# Side-chain substitutions in a minibinder against a Brassica ubiquitin-like protease domain

The target was a ubiquitin-like protease family profile domain-containing protein from Brassica.

Target sequence: MILWSVDVDRLYIPICVNQIHWISICVNLVNRTIDVFDCGGKKNNRVIEAFAVLIPRIVKAVQSPERKKDFNVKQYTVSYVPMRGLNMSGNDCGAYSLKFIECHLLGLDFSLVNDENIKEARHKIAFDLWEAANDAVLQSRMSTFKPPKRAPVKPVDLG

Starting minibinder: QRRRRRRRDDFVFLVIIAEGKDGVAVVVVDITIDDDGGDIDVRIYIVAPTRSSSKRIDTLRKYIPVLLFFIFFRFRDRRRRRRIFSFDFDFD

In silico complex, binder last:
Amino acid sequence: MILWSVDVDRLYIPICVNQIHWISICVNLVNRTIDVFDCGGKKNNRVIEAFAVLIPRIVKAVQSPERKKDFNVKQYTVSYVPMRGLNMSGNDCGAYSLKFIECHLLGLDFSLVNDENIKEARHKIAFDLWEAANDAVLQSRMSTFKPPKRAPVKPVDLG
Amino acid sequence: QRRRRRRRDDFVFLVIIAEGKDGVAVVVVDITIDDDGGDIDVRIYIVAPTRSSSKRIDTLRKYIPVLLFFIFFRFRDRRRRRRIFSFDFDFD
Repeated sequence: MILWSVDVDRLYIPICVNQIHWISICVNLVNRTIDVFDCGGKKNNRVIEAFAVLIPRIVKAVQSPERKKDFNVKQYTVSYVPMRGLNMSGNDCGAYSLKFIECHLLGLDFSLVNDENIKEARHKIAFDLWEAANDAVLQSRMSTFKPPKRAPVKPVDLG
Repeated sequence: QRRRRRRRDDFVFLVIIAEGKDGVAVVVVDITIDDDGGDIDVRIYIVAPTRSSSKRIDTLRKYIPVLLFFIFFRFRDRRRRRRIFSFDFDFD
């Protein structure tokens, strides 16, 4: 399993709650914590609770058989990053979720992304997606990856 | 009775940016929950591994479009255009 050899410290996961609202999380595998980035400032306890239970089980499942025996599957500690006055349009949660991942990954202040500049962030994301969709080399490399045959189930069904 | 027909209908499909000391990777995690035992079966597909001595802005920013491209264009069913598992960015 090539992933375990990378010595992974953090996971960044975009999550769509109730199929209408995007948030993102940072899972710290070292500290066993989950930081939640929700531009709406509200808590989504059921979805995040499911992730806090699931993450340690995912980590256990990819361990060698010897390490699985006493692997700690205790629920991770959840913390919500305080956020106010964002997404007043109600239409930008997807862009915020991606920009928060970008900022956190790069060590940048979340205040760099706000309602004054989020429209430009949406345009940049759309252009980058369009550019990726027209990248023949990238599409050729991706054509060998076989996705699962079944439609994905949202995290809220974990339990 | 015949072998009980049991489908593993409860599964989670995640697209993740995994970050460690040796770099960043885009990873797809396919999780199947076993109804009979509460165990989970996890399969990990590494989509875009990289090895970097530092977190460079230009390198990291390129991973967001790869994440989106992988979600929108590789996981859609060819005959079903309505994606259940995708980012919903209205680019209209």

All structures and binding changes described here were computed predictions, not laboratory measurements.

## 1. A18Y/I40F

A18Y/I40F made predicted binding far weaker than that of the starting design, which remained the parent. In the binder's first strand, Ala18 had grazed target Val8, Arg10 and Leu11, while loop residue Ile40 had rested against target Arg57, Ile58 and Ala61. The variant could not be placed reliably on the target. Either aromatic ring may have been too bulky for its site.

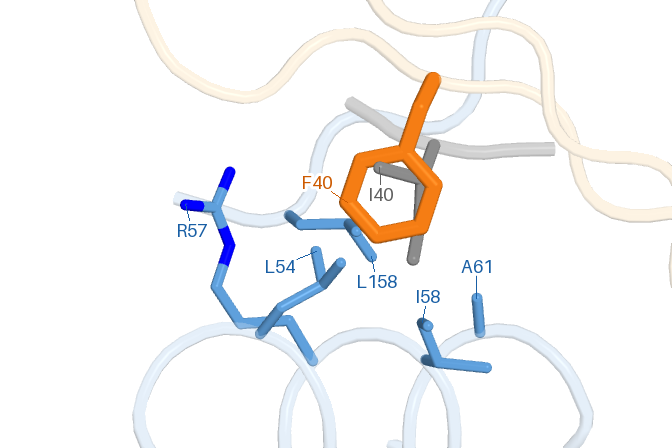
I40F near target Arg57, Ile58 and Ala61, with the old side chain in gray, the new one in orange and target residues in blue. Throughout, dashed lines are the polar contacts of just the one model drawn; a bond that most other predictions lack is treated as absent in the text.

## 2. F11E/F69L/F85N

With F11E/F69L/F85N, computed binding went up sharply, and this variant became the parent. In the binder's first helix, Leu69 kept the phenylalanine's contacts with target Ala133 and Met142, gave up Gln139 and reached Leu129 and Ala132, a nonpolar patch suited to leucine. Loop position 85, previously unengaged, now hydrogen-bonded to the backbone of target Pro14 and Cys16. In the first strand, Glu11 lost the phenylalanine's contact with target Arg150, while binder Glu19 gained a salt bridge to target Arg10. No single substitution could be credited.

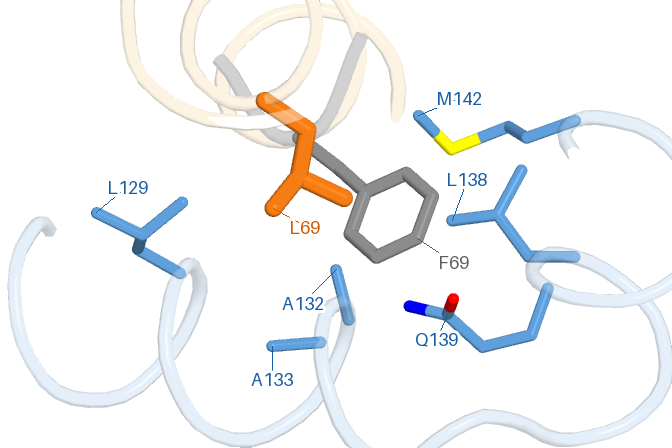
F69L among target Leu129, Ala132, Ala133, Gln139 and Met142.

## 3. K21R

K21R left predicted binding essentially unchanged and was not kept. This binder loop position exchanged a salt bridge with target Asp9 for a hydrogen bond to the backbone of target Val6. The charge was conserved, and one polar interaction apparently compensated for the other.

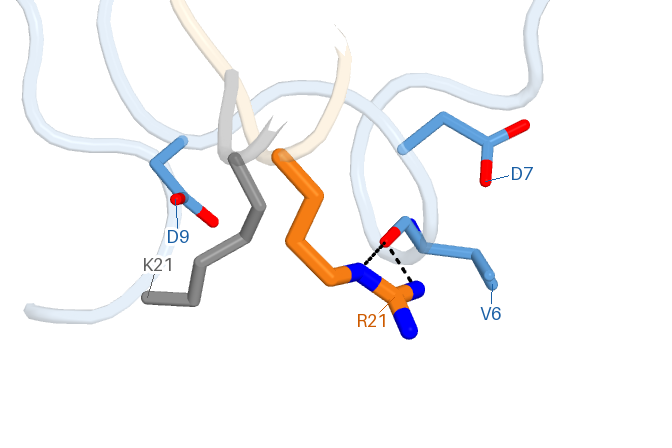
K21R beside target Val6, Asp7 and Asp9.

## 4. L67I/F91L

L67I/F91L underperformed the parent in silico and was discarded. Leu67, in the binder's first helix, had lain against target Pro14, whereas isoleucine only brushed target Met142. Loop position 91 was unengaged with either residue. The binder moved, and its Arg74 and Phe87 lost target Met142 and Ala50, respectively. A β-branched residue may have suited the helix less well, though it was not tested alone.

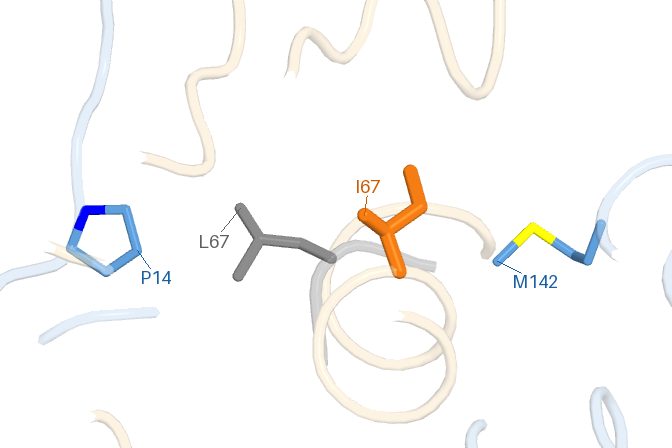
L67I with target Pro14 and Met142.

## 5. P49E

Predicted binding was stronger with P49E, which was carried into the new parent. This position in the binder's third strand merely traded a glancing contact with target Arg141 for one with target Ile2. The binder settled differently, bringing its Ile17, Ala18 and Arg56 against target Ile101, Val8 and Leu105, respectively, while some helix contacts lapsed. The benefit was probably indirect, perhaps because removing proline freed the strand's backbone.

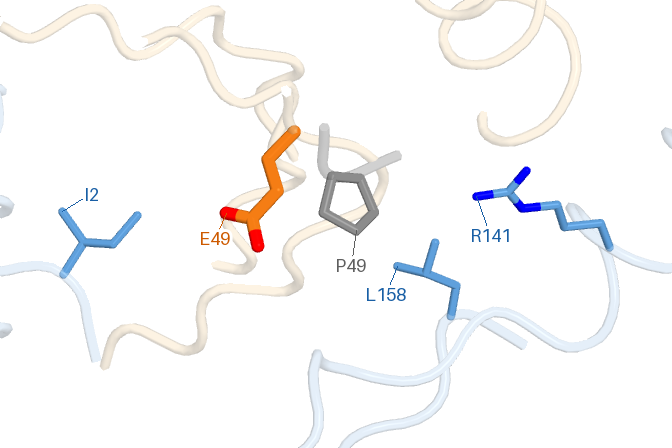
P49E with target Ile2, Arg141 and Leu158.

## 6. I64V/R74H

I64V/R74H, both in the binder's first helix, was predicted to be helpful, and the variant became the parent. Ile64 had lightly touched target Pro14 and Leu98; the smaller valine retained only Leu98. Position 74 had no persistent partner before or after. Elsewhere, binder Glu11 formed a salt bridge with target Arg150, but the contacts at the substituted sites did not explain the gain.

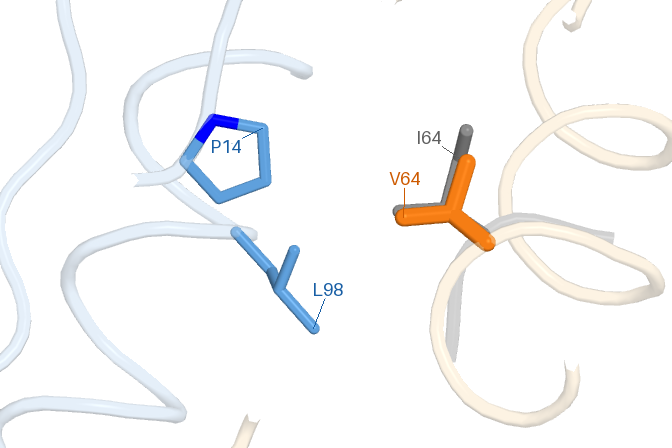
I64V near target Pro14 and Leu98.

## 7. D35V

Computed binding went down with D35V, so the parent was retained. Neither residue at this binder loop position engaged the target, yet the binder shifted and lost the bridge from its Glu11 to target Arg150 and the contact of its Ile57 with target Glu102. Aspartate often suits exposed turns better than valine, so the cost may have arisen within the binder.

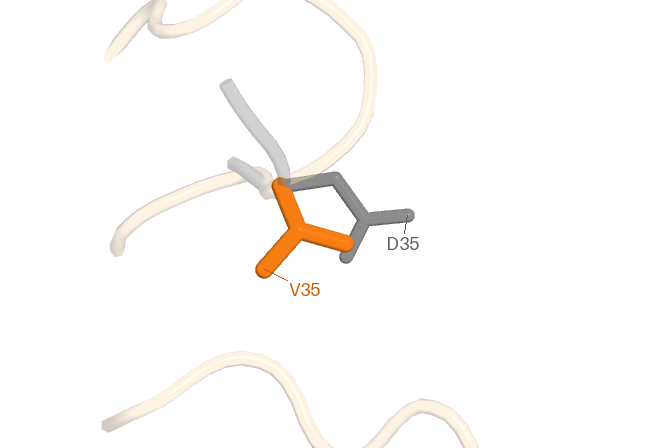
D35V, with no target residue near enough to draw.

## 8. I16V/V29Y/G38D

I16V/V29Y/G38D gave weaker predicted binding and was dropped. In the binder's first strand, shortening Ile16 preserved contact with target Ile13 but lost Leu11. In the second strand, Tyr29 reached target Leu11 and hydrogen-bonded to the backbone of target Trp4, where valine had been unengaged. Loop position 38 still only skimmed target Arg57. The binder was displaced, and the new tyrosine contacts were not enough to yield a net gain.

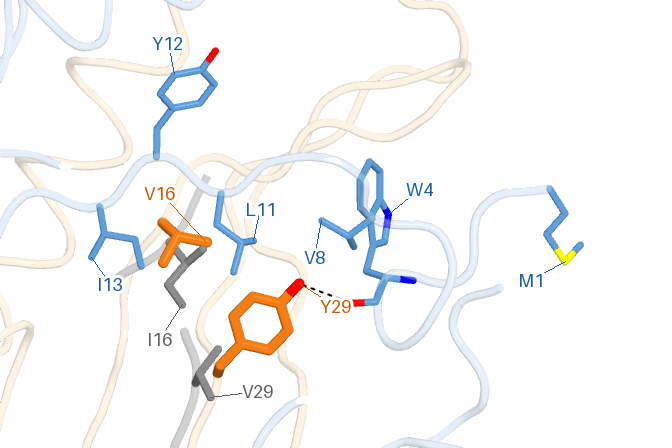
I16V and V29Y near target Trp4, Leu11 and Ile13.

## 9. I16V/F73Y

The pair I16V/F73Y was predicted to be harmful and was not adopted. Binder Val16 again lost target Leu11. In the first helix, Tyr73 leaned on target Met142 and hydrogen-bonded to its backbone, which the phenylalanine had not done. However, the binder moved, breaking the salt bridge between its Lys62 and target Asp135. The recurring loss of Leu11 suggested that isoleucine filled position 16 better, although I16V was never isolated.

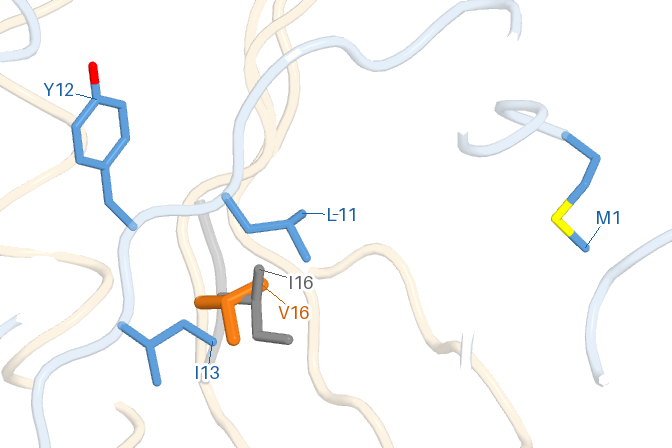
I16V beside target Leu11, Tyr12 and Ile13.

## 10. Y63A/D88I

Y63A/D88I lowered computed binding, leaving the parent in place. Tyr63, in the binder's first helix, had covered target Leu138 and Arg141 and hydrogen-bonded to the latter. Alanine, lacking both ring and hydroxyl, kept none of this, and the binder shifted. Loop position 88 was unengaged either way, making the lost tyrosine the likelier, though unproven, cause.

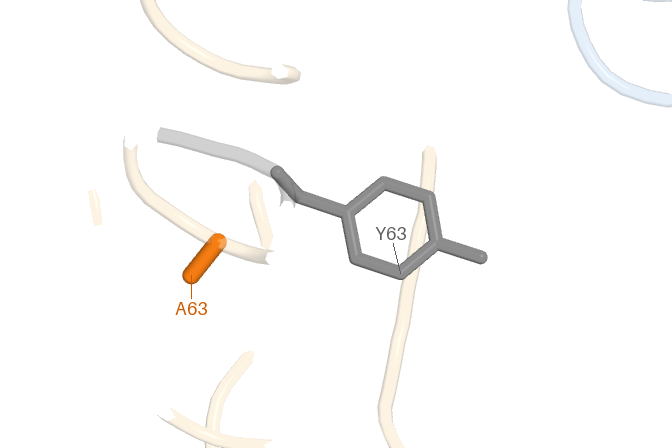
Y63A, with the old binder superimposed on the new pose and no target residue within drawing range.

## 11. I57R

In silico, I57R underperformed the parent and was set aside. Ile57, in the binder's first helix, had contacted target Glu102 and Leu106. Arginine kept only Leu106 and formed no salt bridge with the glutamate, despite its complementary charge. The binder also shifted, separating its Lys62 from target Asp135. This site appeared to prefer a compact nonpolar side chain.

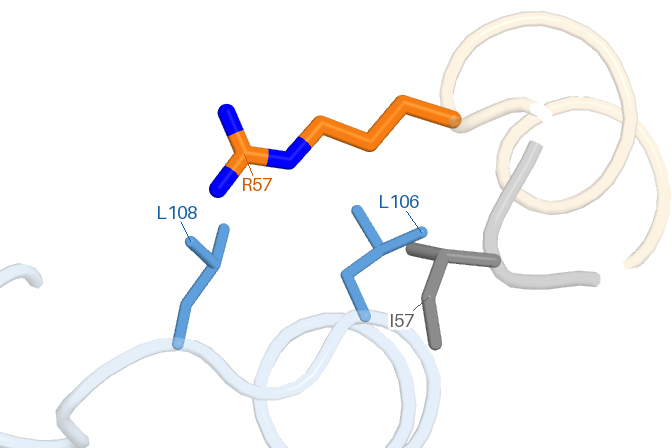
I57R near target Leu106 and Leu108, with the old binder superimposed on the new pose.

## 12. R7E/T50Y

Predicted binding weakened with R7E/T50Y, and neither substitution was kept. Reversing the charge at binder loop position 7 removed a faint contact with target Pro155, while position 50, in the third strand, stayed unengaged. The binder was repositioned, and its Glu11 and Glu19 lost contacts with target Arg150 and Arg10, respectively. The small local changes offered little explanation.

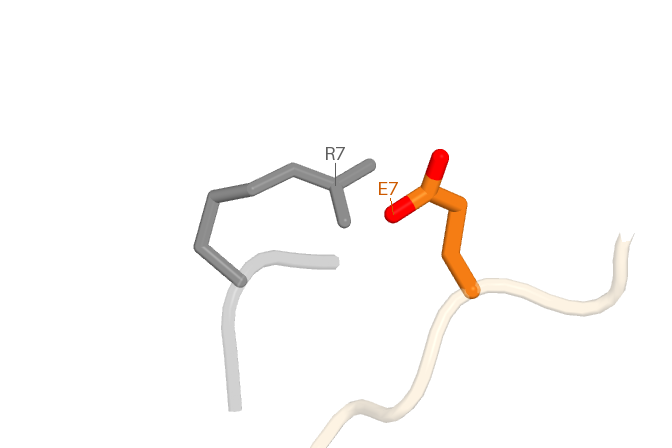
R7E, with the old binder overlaid on the new pose and no target residue close enough to show.

## 13. F89L

F89L was predicted to be harmless but brought no advantage, so the parent stood. Leucine at this binder loop position met target Ala50, whereas phenylalanine had no lasting partner in the parent. The bridge from binder Glu11 to target Arg150 disappeared without a net penalty, suggesting that it was not essential.

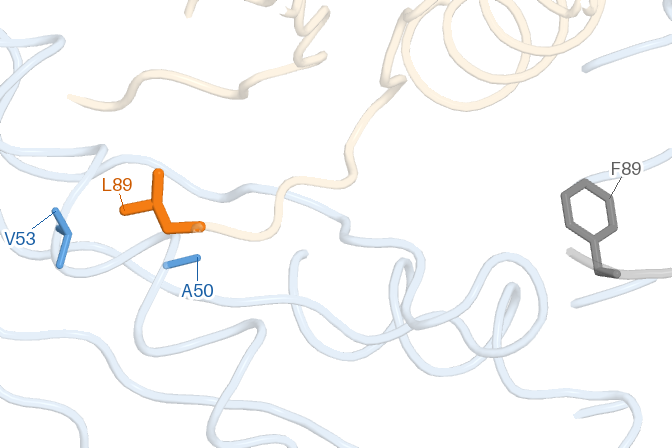
F89L beside target Ala50 and Val53.

## 14. R2F/V29Y

Computed binding fell steeply with R2F/V29Y, which was rejected. Arg2, in the binder's N-terminal loop, had hydrogen-bonded to the backbone of target Asp157, an interaction a phenyl ring cannot supply. Tyr29 in the second strand lay against target Trp4, but the binder shifted and its Ile40 lost target Ile58. Both the missing hydrogen bond and the added bulk could have contributed.

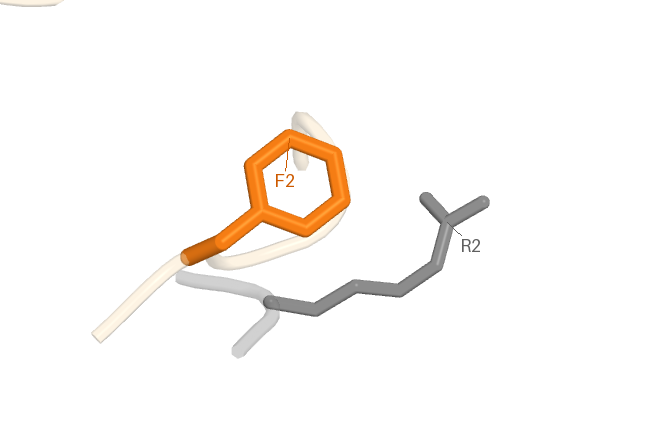
R2F, with the old binder overlaid on the new pose and no target residue in range.

## 15. R7E/V29Y/T50Y

Predicted binding was much weaker for R7E/V29Y/T50Y, and the parent was again retained. Binder Glu7 and Tyr50 made no stable target contacts. Tyr29 now rested on target Ile58, which binder Ile40 lost as the complex rearranged. Because R7E/T50Y had been less damaging, V29Y appeared to add a penalty in this background, perhaps by crowding the interface.

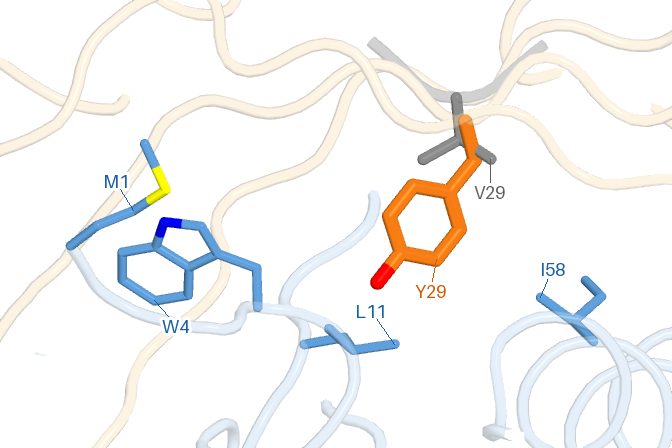
V29Y among target Met1, Trp4, Leu11 and Ile58.

## 16. I46T

I46T reduced computed binding and was not carried forward. Neither residue at this third-strand position held a target contact, but the binder moved and its Lys62 lost target Asp135 and Leu138. A smaller, polar side chain may have supported the binder's own packing less well.

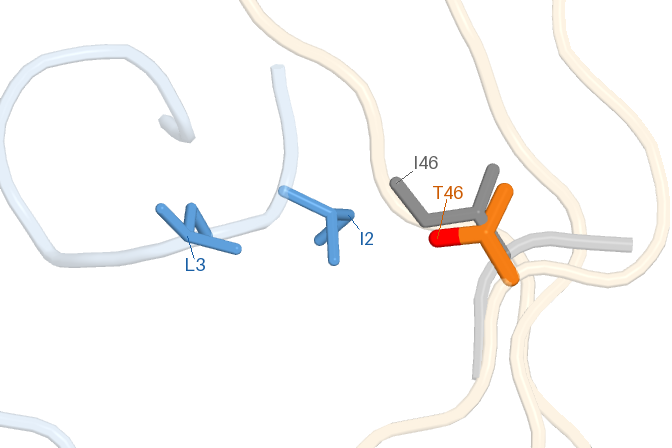
I46T near target Ile2 and Leu3.

## 17. T50Y

On its own, T50Y was predicted to be harmful, and it was discarded. This third-strand position remained unengaged, while the shifted binder lost the contacts of its Glu19, Ile57 and Lys62 with target Arg10, Glu102 and Asp135, respectively. The effect was presumably indirect, and could have accounted for the decline seen with R7E/T50Y.

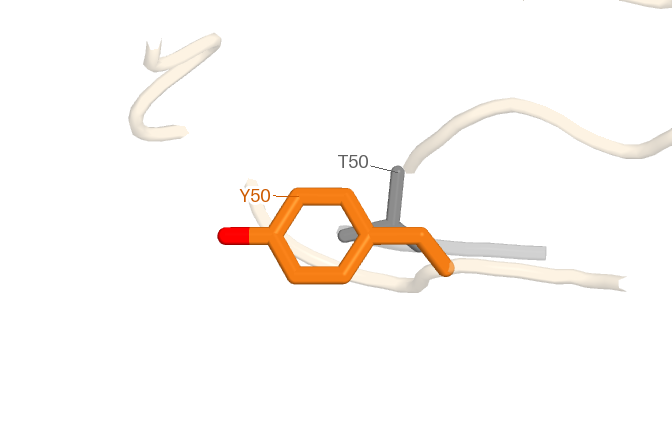
T50Y, with no target residue near enough to show.

## Final design and preferences of the target

The best design was variant 6, carrying F11E/P49E/I64V/F69L/R74H/F85N. Its predicted binding was far stronger than that of the starting design, and its interface was modelled with confidence.

Final sequence: QRRRRRRRDDEVFLVIIAEGKDGVAVVVVDITIDDDGGDIDVRIYIVAETRSSSKRIDTLRKYVPVLLLFIFFHFRDRRRRRRINSFDFDFD

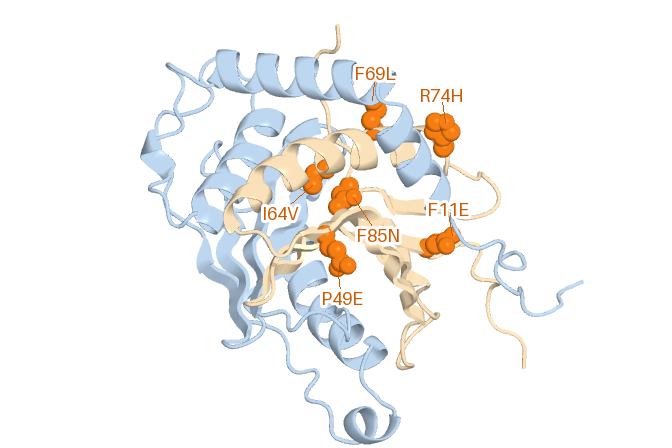
The final complex, with the target in pale blue, the binder in pale orange and side chains that differ from the start as orange spheres.

The predictions favored a binder strand paired with the target's strand, with Ile17 and Glu19 hydrogen-bonded to the backbone of target Tyr12, Asp9 and Arg10. Nonpolar contacts surrounded this pairing: binder Ile16 met target Leu11 and Ile13, while binder Ile31, Ile40, Val42 and Ile44 covered the helical patch around target Ile58 and Val62. Along the binder's helix, the favored design had isoleucine at 57 against target Leu106, tyrosine at 63 against target Leu138 and Arg141, and hydrophobic residues at 67, 70, 71 and 75 over target Met142 and Phe145.

Polar contacts completed the modelled interface. Binder Glu11, Asp30 and Asp41 faced target Arg150, while binder Glu19, Arg61 and Lys62 bridged to target Arg10, Glu102 and Asp135, respectively. Binder Arg2 and Asn85 bonded to the target backbone. Many of these positions were never varied, so their roles rested on structure alone.

The predictions disfavored I57R and, even without direct target contact, D35V, I46T and T50Y. With less certainty, since these changes came only in combinations, they argued against aromatic residues at binder positions 2, 18, 29 and 40, and against trimming Ile16 or Tyr63.